# Designing a minibinder against gamma-glutamylcyclotransferase

How does a helix grip a surface where greasy, aromatic and charged groups sit side by side? The site on this gamma-glutamylcyclotransferase from Comamonadaceae mixed Leu75, Trp47 and Tyr79 with Arg25 and Glu80, along with glycines that offered little but backbone. A binder had to cover the nonpolar parts without stranding the polar ones.

Target sequence: MPEGLQRYVFVYGTLRRSGRNDINRLEPTPQFIGMGAVRGRLYHIDWYPGLTLGSDEAVDVVGEVYAIEPALEALLDGYEGIESGLDSEYFKRDLEIDVDGRAYPCLVYEANPAFVRGKTLIGHGDWILFSSGANSIS

The starting minibinder, 73 residues long, met the site with its first and third helices: MSPLEEQAEFPGYLAILKAYVAKLDKGELTEDDVKEIEKLIEVTENSGIALFMKIAVLFKRLLKKYREIKAAQ

A model of the two together, with the target as the first chain:
């Protein structure tokens, strides 16, 4: 139990390095583990994205894995609206994600399908590339 | 506001949001509450701070739900 309590998070949107709410600016400071990917669909919701899981039309959604303390998980839950009392925009999922050949049991905030209905699919699966490229292209 | 200060204030905004959601669920949200929530949206959204901008999204969804309930009455 105690040794299995290390929490990892996979971040794929605004919490990524160079994102609007880069997780490395938050306390308690997370530890970067490495780059990973999750099979799914990445949607452009607004200034932030949403990932839906599953094999249907899936791409490699690019993200980063961090080791996090429980207090940081609590902050992230608040940021993602978990238990806000409103219809949840995100659900907490536990997934194994490979980083450099090693599997990590990661928390993932999966978008509620109801909140991505009608939103643009980011076909290449990389929020940082999309958000920086979109600003650069106009 | 420093990153440390903005993070320290975020739980307070979340608590305010939850209190207003509870008030809405009881049918007790007032037009005066709506005006206060609109001020909170302005402050949090215009902060340029991603933590606060996300809480603004949640406040907006609260007001959207309120307006849908009012329109159905």
């Amino acid at each position: 139990m105690p040794e299995g309590l290390q929490r990892y998070v996979f971040v794929y949107g605004t919490l990524r390095r160079s994102g609007r709410n880069d997780i490395n600016r938050l306390e308690p400071t997370p530890q970067f583990i490495g780059m990973g990917a999750v099979r799914g669909r990445l949607y452009h919701i607004d200034w932030y994205p949403g990932l839906t899981l599953g094999s249907d039309e899936a791409v490699d959604v690019v993200g980063e894995v961090y080791a996090i303390e429980p207090a940081l998980e609590a902050l992230l839950d608040g940021y993602e609206g978990i238990e806000s009392g409103l219809d949840s925009e995100y659900f907490k999922r536990d997934l194994e994600i490979d980083v450099d050949g090693r599997a990590y049991p990661c928390l993932v905030y999966e978008a509620n399908p109801a909140f991505v209905r009608g939103k643009t699919l980011i076909g290449h699966g990389d929020w940082i590339l999309f958000s920086s490229g979109a600003n650069s292209i106009s | 506001m420093s990153p440390l200060e903005e993070q320290a204030e975020f739980p307070g905004y979340l608590a305010i949001l939850k209190a207003y959601v509870a008030k809405l669920d009881k049918g007790e949200l007032t037009e005066d509450d709506v005006k206060e929530i609109e001020k909170l949206i302005e402050v949090t959204e215009n902060s340029g701070i991603a933590l606060f901008m996300k809480i603004a999204v949640l406040f907006k969804r609260l007001l959207k739900k309120y307006r849908e309930i009012k329109a159905a009455q």

All structures and binding outcomes here came from computation, and none was measured. In each round, a script made substitutions in the working design, the best one so far.

Round 1. The call for L17K with L58F was that predicted binding went up. On the binder's third helix, Leu58 had rested against the target's Gly81 and Leu86, whereas Phe58 only grazed Leu86. On the first helix, position 17 traded a faint contact with target Ser84 for faint ones with Gly78 and Gly81. Binder Lys54 gained a hydrogen bond to the backbone of target Tyr79, which may have helped. Neither substitution could be credited alone, and both entered the working design.

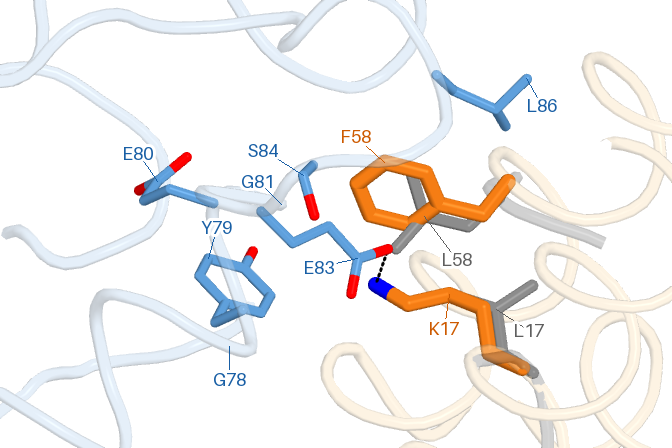
L17K and L58F near target Gly78, Gly81, Ser84 and Leu86, with old side chains gray, new ones orange and target residues blue. Here and below, any dashes link polar atoms that lie close in one sampled model; the text goes by what most predictions agree on, which may be fewer bonds.

Round 2. F10L made predicted binding much weaker. The binder's Phe10, on the first helix, had spanned target Leu75, Gly78 and Tyr79, but leucine reached only Leu75. Binder Lys54 also lost its new hydrogen bond, although Gln7 and Lys17 picked up contacts. A broad, flat ring probably covered this patch better than a branched chain could, and Phe10 stayed.

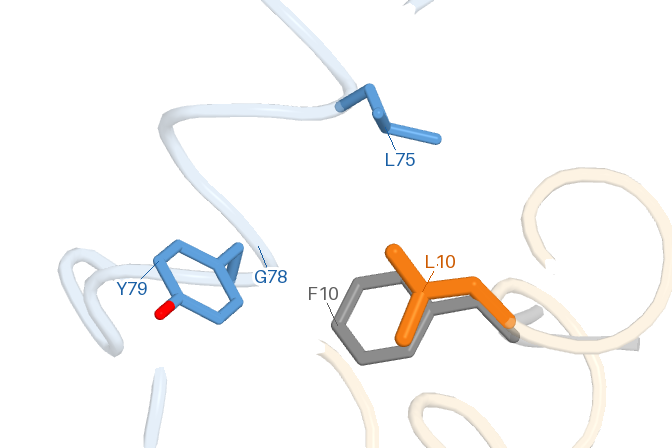
F10L beside target Leu75, Gly78 and Tyr79.

Round 3. With F10M and F58I, the model left the working design far ahead as a binder. Met10, like leucine, held only target Leu75, while Ile58 settled against Gly81. The binder also lost the Lys54 bond to Tyr79 and the contact between Val57 and target Trp47. The missing ring at position 10 was a plausible cause, but Ile58 could have contributed. Both were dropped.

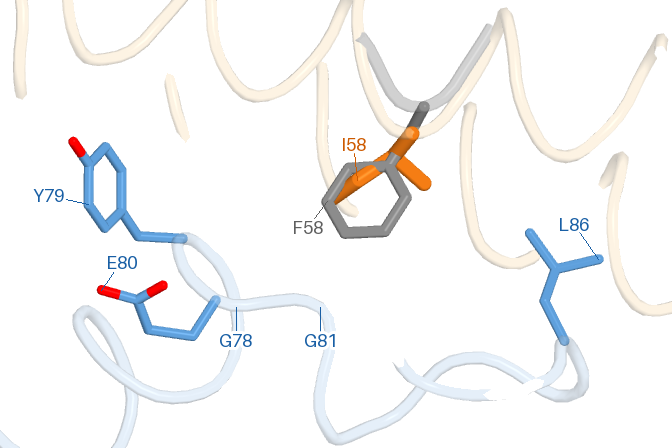
F58I near target Gly81 and Leu86.

Round 4. For K65R, predicted binding fell sharply. Lys65, farther along the binder's third helix, had leaned on target Leu86, and arginine barely reached it. The charge was unchanged and the contact difference small, so the size of the drop went unexplained. Lysine remained.

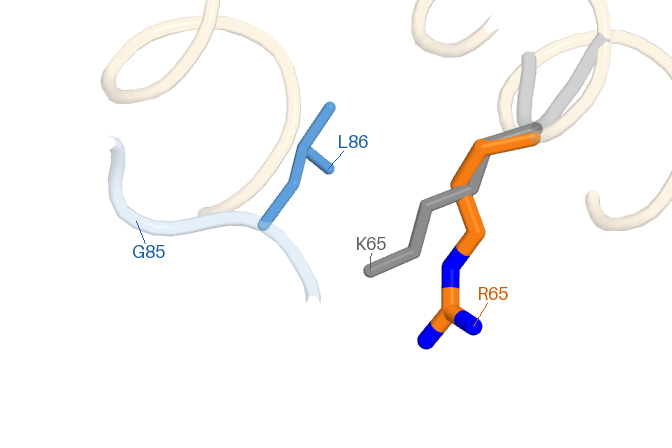
K65R beside target Gly85 and Leu86.

Round 5. L4V made little difference to predicted binding. Near the binder's N-terminus, Leu4 had lain against target Glu27, which the shorter valine only brushed. Binder Val57 also slipped off Trp47. Neither contact appeared to carry much weight, and the working design kept Leu4.

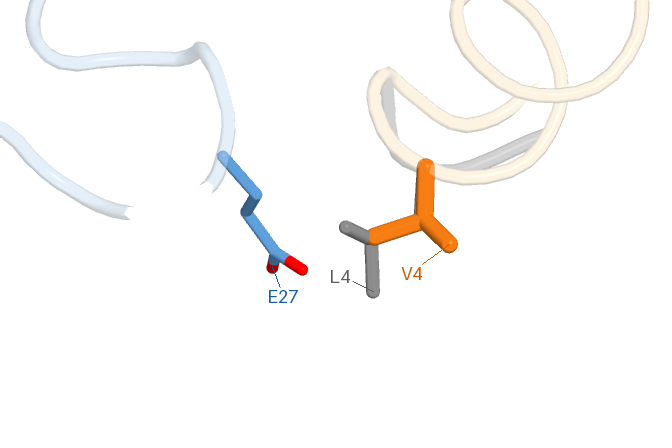
L4V next to target Glu27.

Round 6. A design carrying K54Y was expected to bind far less well than the working design. From the binder's third helix, Lys54 had lain against target Trp47, Tyr48 and Tyr79, hydrogen-bonded to the Tyr79 backbone and formed a salt bridge with Glu80. Lysine suits such a spot because its hydrocarbon stem can line aromatic rings while its charged tip meets an acid. Tyrosine, bulkier and neutral, could not be expected to do both. The variant had no reliable docked structure and was discarded.

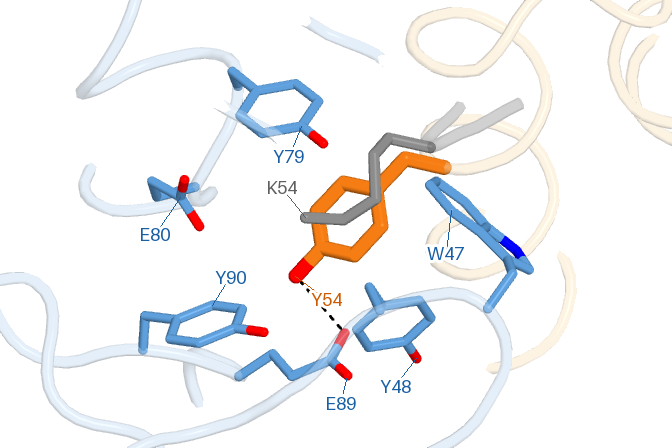
K54Y among target Trp47, Tyr48, Tyr79 and Glu80.

Round 7. The prediction for I55A was that binding improved. Neither isoleucine nor alanine at this third-helix position touched the target consistently, and binder Val57 lost its contact with Trp47, so the contacts did not explain the gain. Alanine favors helices more than isoleucine does, and it may have helped the binder hold its shape. Ala55 joined the working design.

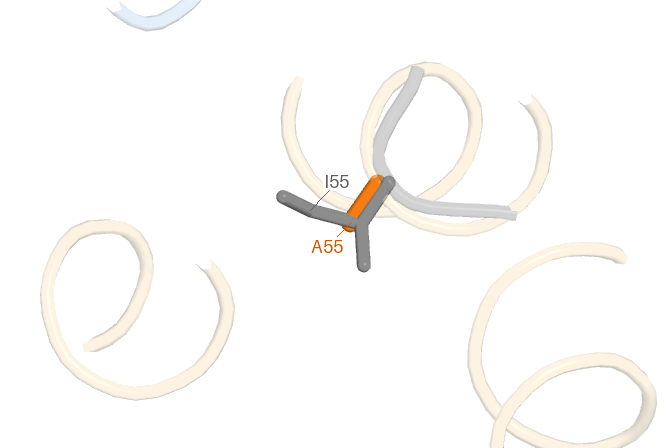
I55A, with no target residue close enough to be drawn.

Round 8. K65D weakened predicted binding. The binder's Lys65 had by now only skimmed target Gly85 and Leu86, and the short, acidic aspartate made no lasting contact. Binder Ala50 also came away from Trp47. Since arginine had fared poorly too, positive charge alone could not explain the preference for lysine, which was retained.

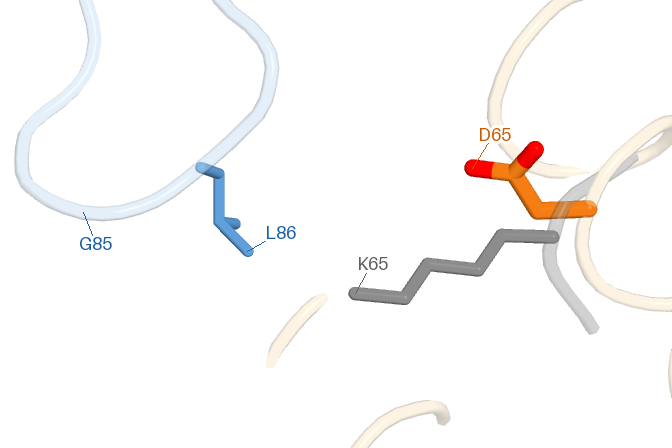
K65D near target Gly85 and Leu86.

Round 9. Against A50K, the working design remained by far the better predicted binder. Ala50, on the third helix, had nestled against target Arg20, Asn21 and Trp47. With lysine there, the complex could not be modelled with confidence. A long, positive side chain may have been too large for the space and unwelcome beside Arg20, and alanine stayed.

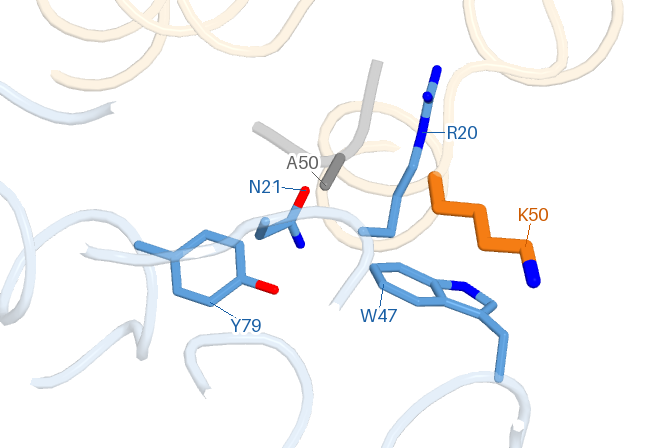
A50K among target Arg20, Asn21, Trp47 and Tyr79.

Round 10. The call for E6K was a steep fall in predicted binding. Glu6, on the binder's first helix, had formed a salt bridge with target Arg25, while lysine found no steady partner. Elsewhere, binder Phe58 moved from Gly81 to Leu86, and Val21 lost Leu86. Replacing an attractive charge pair with like charges was the likeliest cause, and Glu6 was kept.

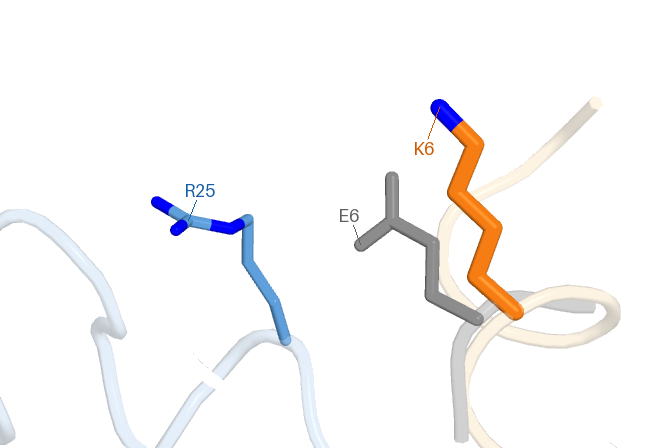
E6K beside target Arg25.

Round 11. R61N made modelled binding far weaker. Arg61 had stretched from the binder's third helix to touch target Leu86 and Phe115 and to hydrogen-bond with the Asp87 backbone. Asparagine can also donate hydrogen bonds, but it probably lacked the reach for this loop. No dependable binding geometry emerged, and arginine remained.

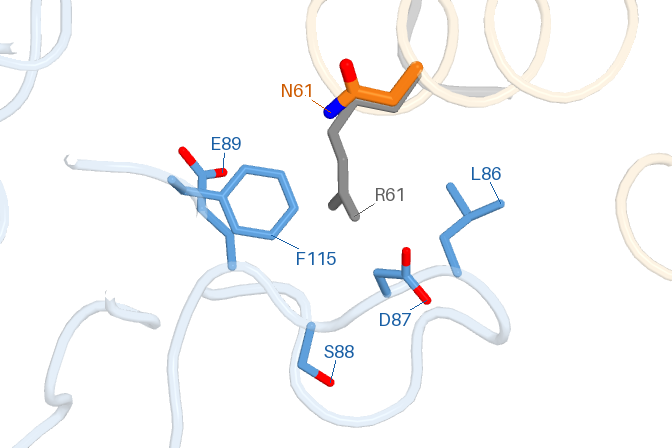
R61N, laid onto the earlier design's pose, near target Leu86, Asp87 and Phe115.

Round 12. Adding L14Q and K54E was predicted to leave the working design well in front. The binder's Leu14, on the first helix, had covered target Gly78, and Lys54 had paired with Glu80. The variant could not be placed confidently on the target. Glutamate at 54 would likely repel Glu80, and glutamine would make a more polar cover for Gly78, but their effects could not be separated. Neither was kept.

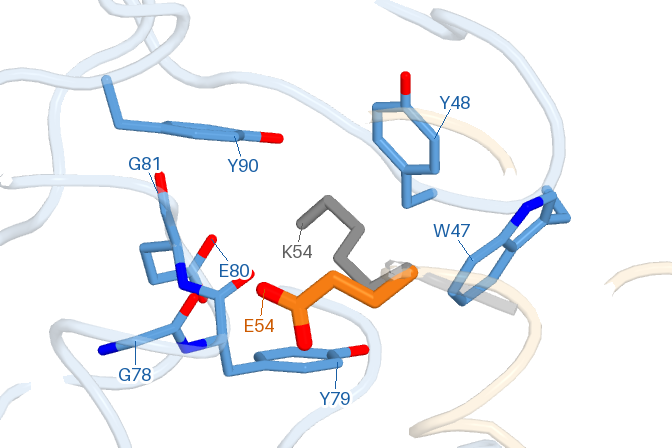
K54E, laid onto the earlier design's pose, near target Trp47, Tyr48, Tyr79 and Glu80.

Round 13. For P11Y, predicted binding rose. Pro11, on the binder's first helix, had made no consistent contact, whereas tyrosine lay against target Leu75 and hydrogen-bonded to its backbone. A ring with a hydroxyl seemed well suited to a leucine with accessible backbone, and removing proline may also have steadied the helix. Tyr11 went into the working design.

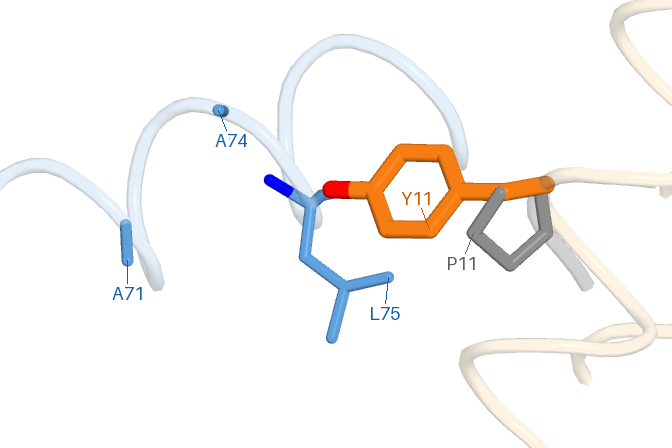
P11Y beside target Ala71, Ala74 and Leu75.

Round 14. K17L with F58M left predicted binding about the same. The binder's Lys17 had grazed target Leu86, and leucine grazed Ser84 as well. Phe58 had sat on Gly81, while methionine spread light contacts over Gly78, Gly81, Ser84 and Leu86. This region seemed to accept more than one pairing, although opposing effects could have cancelled. Lys17 and Phe58 stayed.

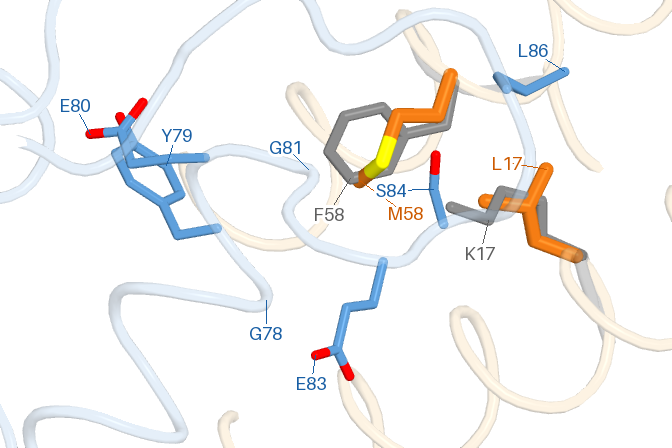
K17L and F58M near target Gly78, Gly81, Ser84 and Leu86.

Round 15. With F10Y, the model strongly favored the working design as the binder. Tyr10 kept phenylalanine's contacts with target Leu75 and Gly78 and added hydrogen bonds to the backbones of Gly78 and Tyr79. However, it no longer packed against Tyr79, and binder Tyr11 lost its bond to Leu75. Accommodating the hydroxyl may have displaced the ring. Like leucine and methionine, tyrosine gave up the Tyr79 packing, and it too was rejected.

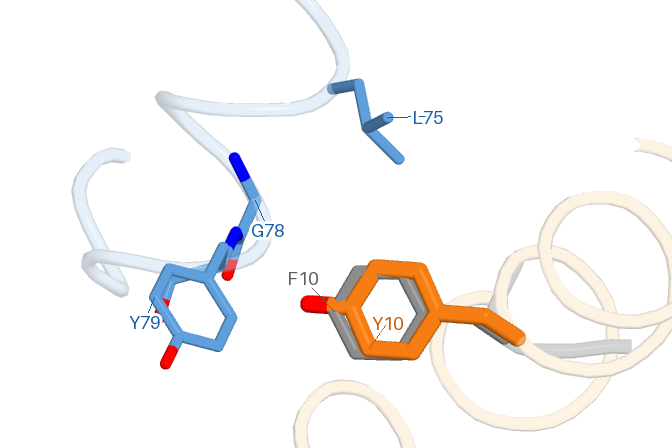
F10Y beside target Leu75, Gly78 and Tyr79.

Round 16. The call for Q7W was that predicted binding dropped heavily. Gln7, on the binder's first helix, had hydrogen-bonded to the backbone of target Glu27 and touched Glu27 and Leu75. Tryptophan lay against Leu26 and Tyr79 instead. Binder Leu51 and Arg61 gained contacts, but Leu4 lost Glu27, Phe10 lost Leu75 and Ala50 lost Asn21. The large ring apparently cost a polar anchor and unsettled its neighbors, so Gln7 stayed.

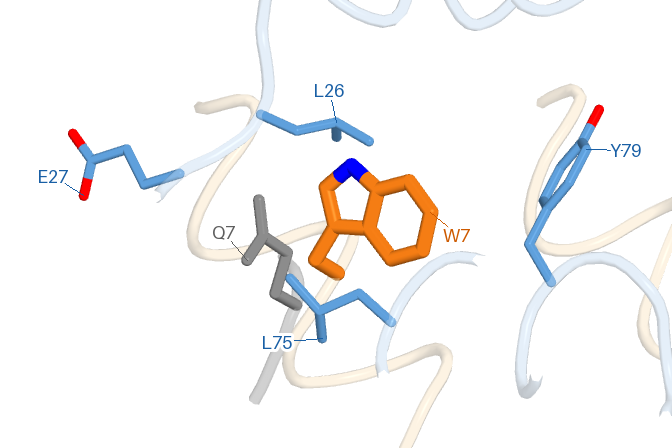
Q7W among target Leu26, Glu27, Leu75 and Tyr79.

The best design overall came from round 13 and carried P11Y, L17K, I55A and L58F. Its interface was modelled confidently, and it was predicted to bind far better than the start.

Final sequence: MSPLEEQAEFYGYLAIKKAYVAKLDKGELTEDDVKEIEKLIEVTENSGIALFMKAAVFFKRLLKKYREIKAAQ

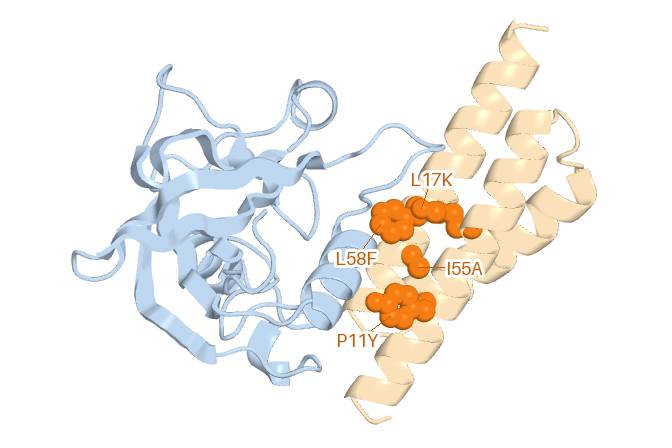
The final complex, with the target pale blue, the binder pale orange and the side chains that differ from the start as orange spheres.

On the binder's first helix, the predictions favored phenylalanine at 10 across target Leu75, Gly78 and Tyr79, tyrosine at 11 against Leu75, and glutamine at 7 to bond with the Glu27 backbone. They also preferred glutamate to lysine at 6, near Arg25, although that salt bridge was not among the final model's contacts.

On the third helix, they favored a small residue at 50, lysine at 54 between the target's aromatic rings and Glu80, and a long arginine at 61 reaching Asp87 and Phe115. Alanine at 55 and lysine at 65 were preferred for less clear reasons, while position 4 and the 17 and 58 pair showed some latitude. The changes to avoid, by these predictions, were reversing paired charges, adding bulk at 7 or 50, shortening Arg61, and replacing Phe10 or Lys54, even where the replacement offered new hydrogen bonds.